# Refining a nanobody against a NUDIX hydrolase

The target is a NUDIX hydrolase from Bacillota, or possibly one domain of it. The site of interest spans several of its β-strands and the neighbouring loops. Every structure and effect described here is computed rather than measured.

Target sequence: MEKDSSYQLNQQGFRYKAAAIIIEQGTVAFMTNPDEDYYYPLGGAVQLGESSEAAVKHEVLEETGQAYKIDRLLFVHENFFKPDSGQLAGLNCHEISIYYLMTSKGHQFPSLSDDEAAE

Starting nanobody (VHH) sequence: QVQLQESGGGLVQAGGSLRLSCAASGSTSDIFLTGWYRQAPGKLRELVAAILSTGITLYADSVKGRFTISRDNAKNTVYLQMNSLKAEDTAVYYCNAFTFGGEGIPVYWGQGTQVTVSS

Co-folded model of the target and the binder:
Amino acid sequence: MEKDSSYQLNQQGFRYKAAAIIIEQGTVAFMTNPDEDYYYPLGGAVQLGESSEAAVKHEVLEETGQAYKIDRLLFVHENFFKPDSGQLAGLNCHEISIYYLMTSKGHQFPSLSDDEAAE
Amino acid sequence: QVQLQESGGGLVQAGGSLRLSCAASGSTSDIFLTGWYRQAPGKLRELVAAILSTGITLYADSVKGRFTISRDNAKNTVYLQMNSLKAEDTAVYYCNAFTFGGEGIPVYWGQGTQVTVSS
């Protein structure tokens, strides 16, 4: 059973994610949800025992259908929020996301996936 | 919330130069990516150049070597220096900003500034 690198204690939660910035033919890829008016970065949770580099590579493959290589680490984003719904509802969440720039392949993103280009 | 104001557009002869400005106000410390886009009549909007909060820049192939994106953090302003302008550069130019905010990535757009390159 795979487990996220996460932790809960009382009213506090921690989670660890890896995210990708992908730029192809002058577009930036983000995930979009038709029911919401904001974007999500490509990527996902880092599993226990998994490096963030491995996590971002397999999440990008799952989300885009394409294997991407890492160009470089960009920055680390630290986020604090208290979700209203879901498994973490009511917890004071502390989230660390490592952002990687992925190497361009020189083509447009595959159509009809959750990796649509950011505007 | 972030508000963006473009300026610096106008009419210029082919081979000339213009500098566009994208001034940001409001919660500007959360901006991690700012981009310049353009839309010519009858065409889709396309990314021209972008700059990450880390200083990393990217350009569309059609403008490489002619356009330079830069940022002045003290003024919360991103610039697009456009040199060696061509008729094909005629378009409405828009800037946008992607921000960190809770669970998603809100995006904000300016209203656009017209650039017209005459031969």
């Amino acid at each position: 059973m795979e487990k996220d690198s996460s932790y809960q204690l009382n009213q506090q939660g921690f989670r660890y994610k890896a995210a990708a910035i992908i730029i192809e033919q002058g577009t930036v890829a983000f995930m979009t949800n038709p029911d919401e008016d904001y974007y999500y970065p490509l990527g996902g949770a880092v599993q226990l025992g998994e490096s963030s580099e491995a996590a971002v590579k397999h999440e990008v493959l799952e989300e885009t259908g394409q294997a991407y290589k890492i160009d470089r680490l960009l920055f680390v984003h630290e986020n604090f929020f208290k979700p209203d719904s879901g498994q973490l509802a009511g917890l004071n969440c502390h989230e660390i996301s490592i952002y990687y720039l992925m190497t361009s392949k020189g083509h447009q993103f595959p159509s009809l996936s959750d990796d649509e280009a950011a505007e | 919330q972030v508000q963006l104001q473009e300026s610096g557009g106008g009419l210029v002869q082919a081979g000339g130069s213009l500098r566009l400005s994208c001034a940001a106000s409001g919660s500007t410390s959360d901006i991690f990516l700012t981009g310049w886009y353009r839309q010519a009549p009858g065409k889709l909007r396309e990314l021209v150049a972008a700059i990450l909060s880390t200083g990393i820049t990217l350009y569309a192939d059609s403008v490489k070597g002619r356009f330079t994106i830069s940022r002045d953090n003290a003024k919360n302003t991103v610039y697009l220096q456009m040199n060696s302008l061509k008729a094909e550069d005629t378009a409405v130019y828009y800037c946008n900003a992607f921000t960190f905010g809770g669970e998603g990535i809100p995006v904000y757009w300016g209203q656009g500034t017209q650039v017209t390159v005459s031969s």

Residues are numbered sequentially along each chain, not by an antibody scheme. Each variant is made from the running best, initially the starting nanobody, and compared with it. All replacements are in the binder.

## Hydrophobic side chains of the three binding loops

The starting nanobody cannot be placed reliably on the target, so its residues have no contacts to describe. The first variant combines L58I in CDR2 with F98R and I105F in CDR3. Its affinity is estimated to be lower than that of the running best. Its placement is also uncertain, and no one replacement can be blamed.

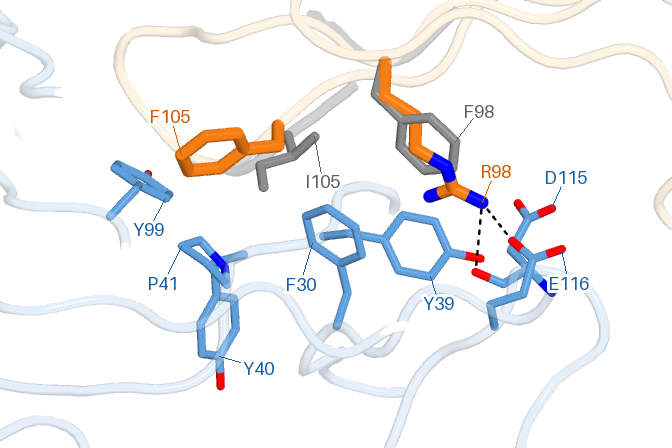
I105F and F98R with target F30, Y39, Y40 and P41, showing old side chains in gray, new ones in orange and target residues in blue. Each close-up shows one of several predicted models, with close polar atoms joined by dashes; a bond that most other predictions lack is treated as absent in the text.

F32Y in CDR1, with F98I and F100Q in CDR3, replaces three phenylalanines. Modelled with the target, this variant is seemingly a weaker binder. Removing two CDR3 rings may cost useful hydrophobic surface, but there is no dependable structure to check.

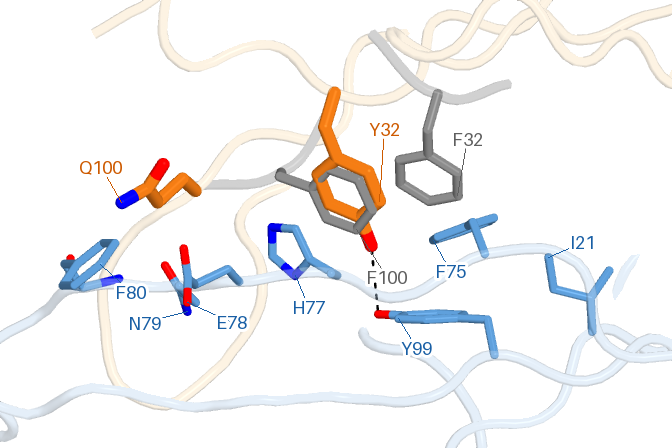
F100Q and F32Y with target I21, F75, H77 and Y99.

I105L moves the branch point of a CDR3 side chain while keeping its size. The predicted outcome is essentially no change in affinity. The binding mode stays unresolved, and I105 is retained.

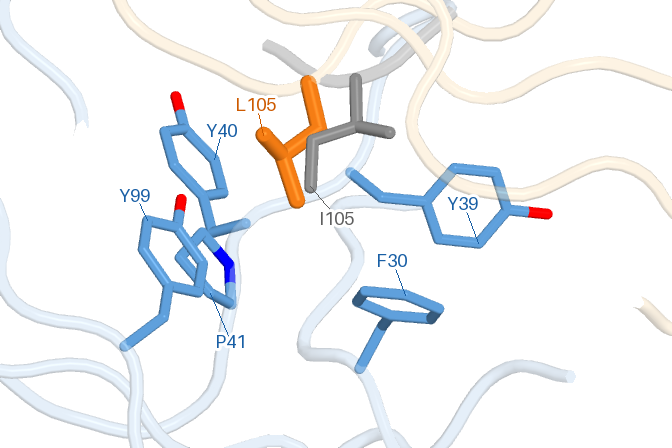
I105L with target F30, Y39, Y40 and P41.

F32Y, now alone, adds a hydroxyl to the CDR1 ring. With it introduced, predicted affinity falls. The position may prefer a nonpolar side chain, although this complex is too uncertain to show why.

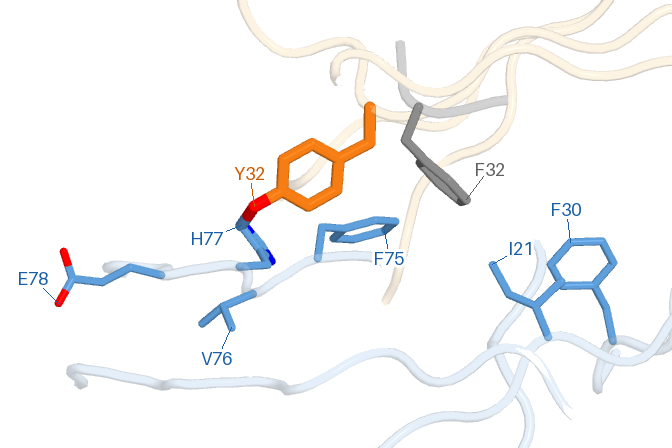
F32Y with target I21, F30, F75 and H77.

The next variant joins L33I in CDR1 to F98Y and I105F. This binder is expected to roughly match the running best. It still has no well-defined position on the target and is set aside.

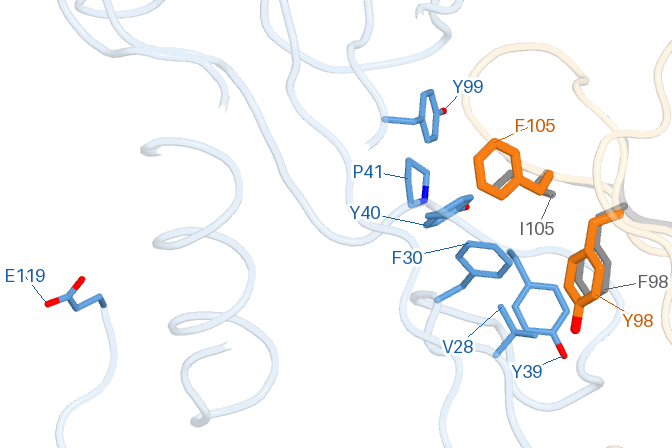
I105F and F98Y with target V28, F30, Y39 and P41.

F32M, L33Y and I105Y remove one aromatic ring and add two elsewhere. Computed affinity is lower than for the running best, which remains the starting nanobody. No trustworthy contacts are available to explain the drop.

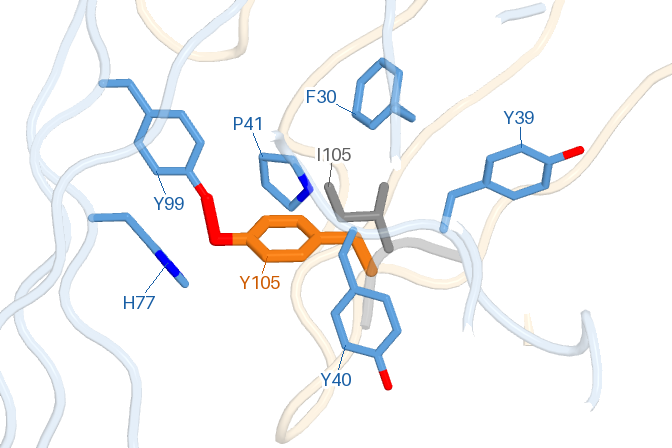
I105Y with target F30, Y39, Y40 and P41.

F98Y alone adds a hydroxyl to a CDR3 ring. This variant's affinity is estimated to be far higher, and it becomes the running best. The nanobody now has a credible placement, with Y98 against target V28 and F30. The ring suits these nonpolar partners, but that packing does not explain why the hydroxyl matters. The same replacement brought no gain alongside L33I and I105F, which suggests that one or both cancel its benefit.

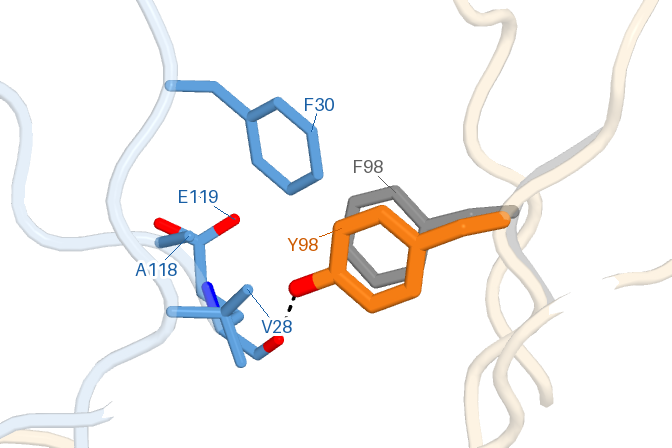
F98Y with target V28, F30, A118 and E119.

## CDR2 beside target F75

Binder S53 only grazes target F75, and S53P puts a rigid proline in its place. In the modelled complex, the variant appears to be a far weaker binder. P53 makes no lasting target contact, although binder F32 gains packing against target F30. Proline may restrict the backbone in a way that this version of CDR2 accommodates poorly.

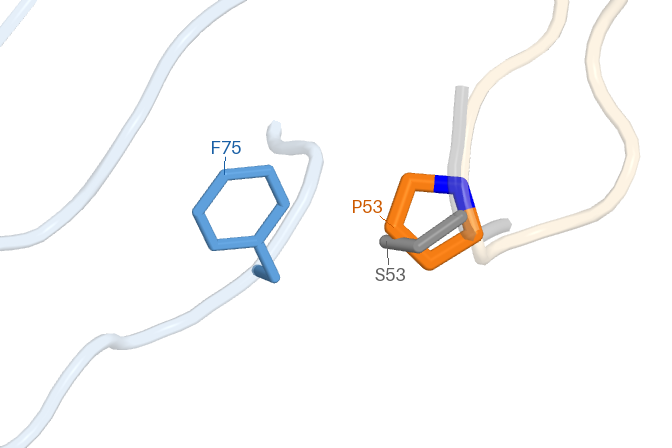
S53P with target F75.

## CDR1 and CDR3 along the target's aromatic loops

L33I and E103I alter a leucine that rests on target V28 and a glutamate that lies against target F81 and P83. The prediction is a loss of affinity. I33 now meets target I21, while I103 meets target Y38 and F81. Either the shifted CDR1 packing or the missing negative charge could be responsible.

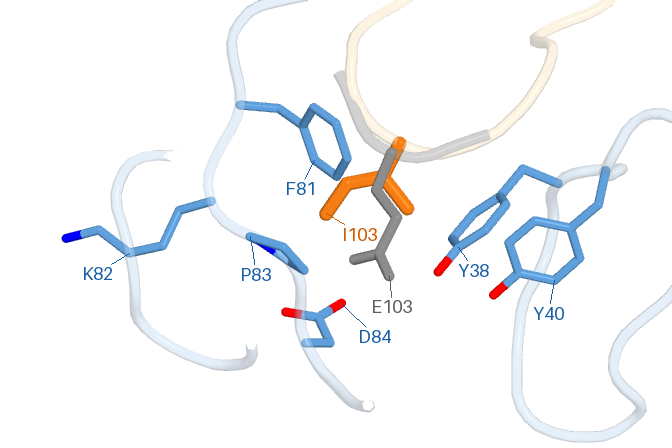
E103I with target Y38, F81 and P83.

E103F replaces the same glutamate and comes paired with I105M. Binder I105 sits against target F30 and P41 and shares a backbone hydrogen bond with target Y39. With both replacements introduced, predicted affinity falls sharply. The binder can no longer be placed reliably, suggesting that at least one of the original residues helps seat CDR3.

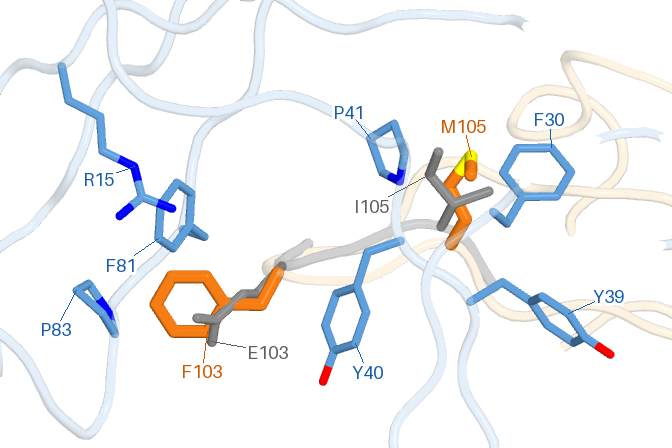
I105M and E103F with target R15, F30, Y39, P41 and F81.

Y98I exchanges the ring lying on target V28 and F30 for a branched aliphatic side chain. This binder is expected to underperform the running best by a wide margin, and its placement becomes uncertain. Since phenylalanine also does much worse than tyrosine here, neither hydrophobicity nor a ring alone seems sufficient.

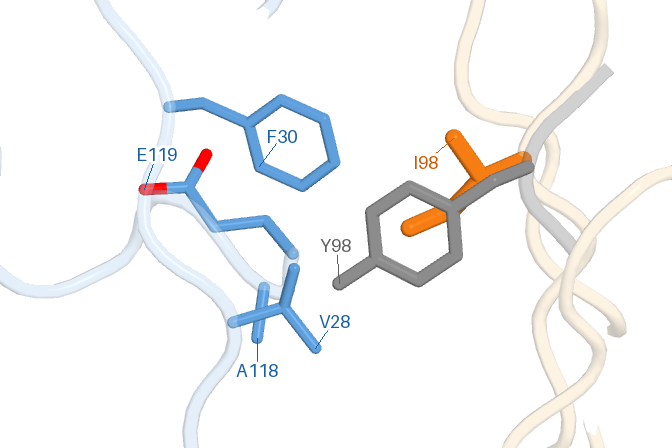
Y98I with target V28 and F30.

N96R changes a CDR3 residue with no persistent target contact, while I105F enlarges the side chain on target F30 and P41. Computed affinity is lower, so the running best still carries only F98Y.

Yet the new contacts look attractive. R96 packs against target Y39 and hydrogen-bonds to it and to the backbone of target E119. F105 keeps the backbone bond and spreads across target F30, Y39, Y40, P41 and Y99. Binder E103 gains a salt bridge to target R15, binder G104 bonds through its backbone to target Y38, and binder L33 moves from target V28 to F30. The bulkier residues may force a less favorable overall fit, and added contacts are no guarantee of improvement.

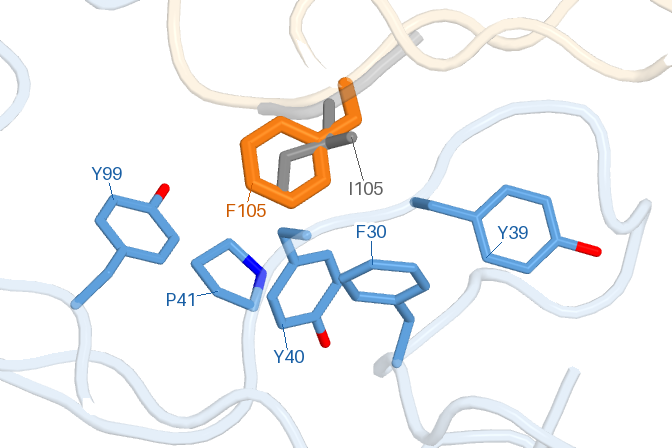
I105F with target F30, Y39, Y40, P41 and Y99.

## CDR2 and CDR3 across the strands and loops

L52V, G104R and V107E come together. Beforehand, binder L52 rests on target L74, binder G104 brushes target Y38, Y39 and Y40, and binder V107 lies on target Y39. The variant's affinity is estimated to be higher than that of the running best, and all three replacements are carried forward.

V52 reaches both target L74 and F75, R104 lies against target Y38, and E107 keeps the contact with target Y39. Elsewhere, binder F32 gains target F30, framework L47 gains target I23, and binder T54 hydrogen-bonds to the backbone of target L74, while binder E103 leaves target P83. The smaller valine may let CDR2 settle closer, and long charged side chains can lie along tyrosine rings with their tips in water. The individual contributions cannot be separated.

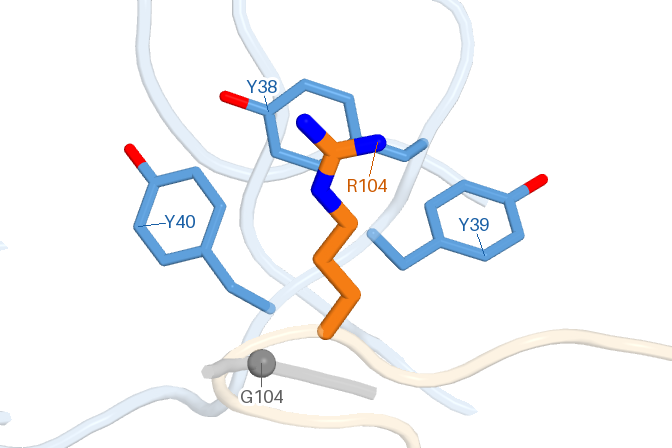
G104R with target Y38, Y39 and Y40.

G102E adds a side chain to a glycine whose backbone hydrogen-bonds to target N79. As modelled, the variant is seemingly a much weaker binder. That bond disappears, and E102 only skims target F81. Binder F32, L33 and I105 also lose their packing against target F30, V28 and Y39, respectively. Such widespread losses suggest that the loop needs glycine's small size or backbone freedom here.

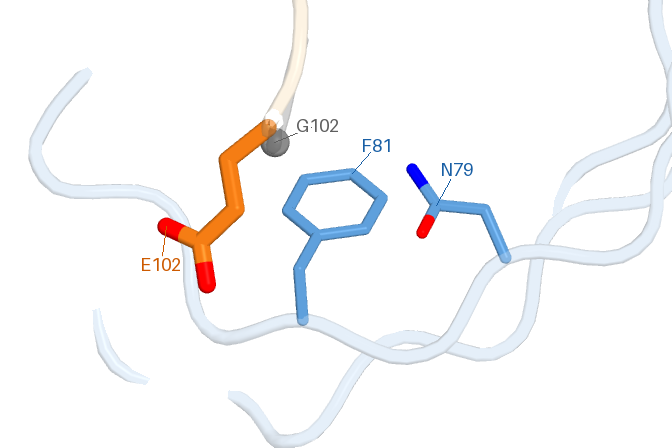
G102E with target N79 and F81.

F100V shrinks a ring nestled against target F75, H77 and Y99, while R104L replaces the arginine on target Y38. The predicted outcome is a large loss of affinity, with no dependable binding mode. Valine plausibly cannot span that aromatic cluster, though R104L may share the blame.

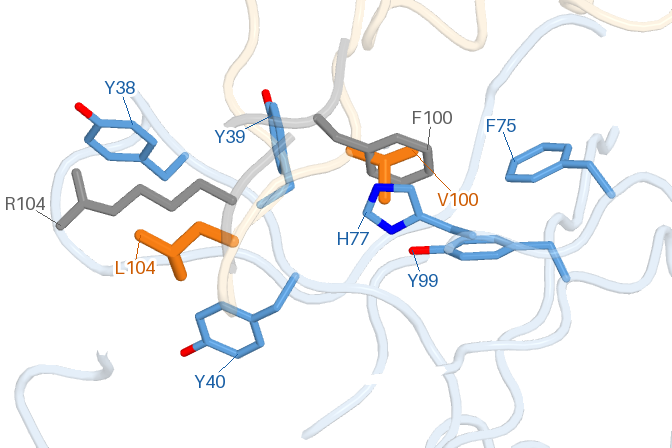
F100V and R104L with target Y38, F75, H77 and Y99.

S53P is now made in the background that includes V52, where the serine again lightly touches target F75. With proline introduced, predicted affinity holds about steady, and S53 is retained. This time P53 does pack against target F75. The intervening replacements may have repositioned CDR2 enough to tolerate it, so its earlier penalty seems to depend on context.

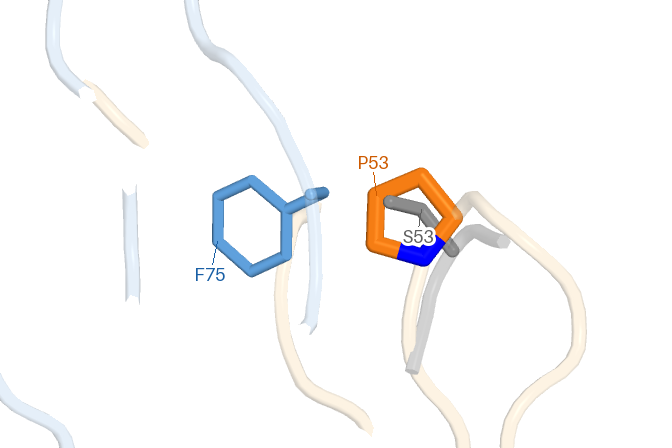
S53P with target F75.

## Binder positions 58 and 101

L58W enlarges a CDR2 residue that touches target L101, and G101K adds a lysine at a CDR3 position with no stable target contact. This binder is predicted to outbind the running best by a wide margin and takes its place. W58 lies against target I23, whereas K101 still has no consistent partner. It is tempting to credit the tryptophan, but a paired change cannot establish that.

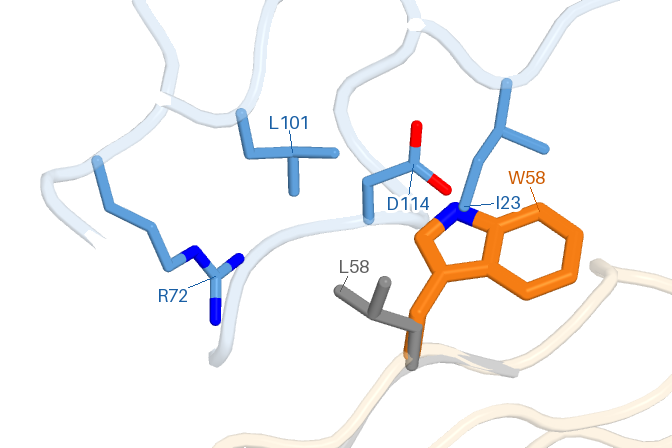
L58W with target I23, R72 and L101.

W58L removes the ring from target I23 while leaving binder K101 in place. Computed affinity is similar to that of the running best, which keeps W58. The restored leucine returns to target L101. Because the advantage survives without tryptophan, G101K is its likely source. Direct contacts do not explain this, though lysine might act through loop shape or longer-range electrostatics.

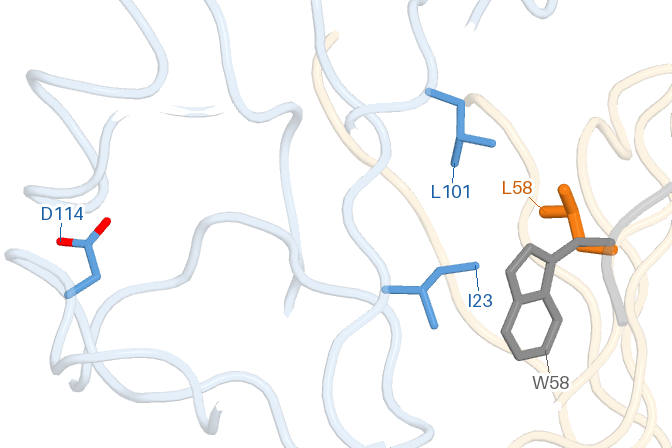
W58L with target I23, L101 and D114.

## The whole interface

The best design overall carries L52V, L58W, F98Y, G101K, G104R and V107E. It is predicted to bind far better than the starting nanobody, and its interface is modelled with confidence.

Final sequence: QVQLQESGGGLVQAGGSLRLSCAASGSTSDIFLTGWYRQAPGKLRELVAAIVSTGITWYADSVKGRFTISRDNAKNTVYLQMNSLKAEDTAVYYCNAYTFKGERIPEYWGQGTQVTVSS

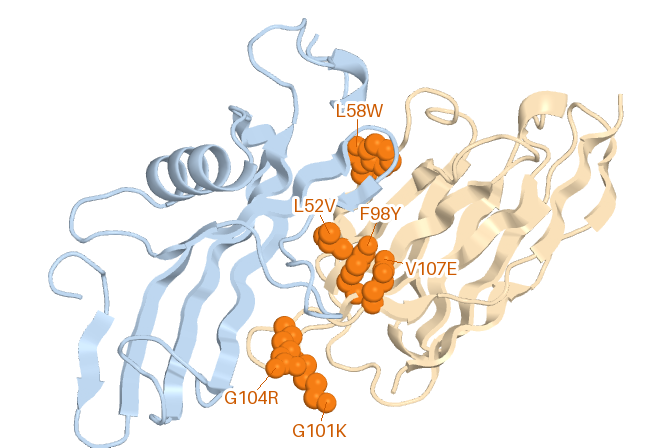
The final complex, with the target in pale blue, the binder in pale orange and side chains that differ from the start as orange spheres.

The predictions favor a binder that covers this target's aromatic and aliphatic surface with closely fitted side chains. In CDR3, that means tyrosine at 98 against target F30, phenylalanine at 100 against target F75, H77 and Y99, and isoleucine at 105, which packs around target F30 and P41 and pairs its backbone with target Y39. Glycine at 102 preserves the backbone bond to target N79. Charge is welcome around these residues: E103 forms a salt bridge with target R15, R104 and E107 lie on target Y38 and Y39, and lysine is favored at 101 despite lacking a steady partner.

The rest of the modelled interface is mostly nonpolar. Binder F32 meets target F30 and F75, and binder L33 meets target V28. Binder V52, T54 and I56 cover the patch at target L74 and F75, with the threonine adding a hydrogen bond. Framework L47 rests on target I23 and pairs its backbone with target G26, while position 58 accepts leucine or tryptophan.

The predictions argue against tyrosine at 32, phenylalanine or isoleucine at 98, and glutamate at 102. Proline at 53 is neutral at best. Removing the ring at 100, making 103 hydrophobic and putting an aromatic residue at 105 also look unfavorable, although that evidence comes only from combined replacements.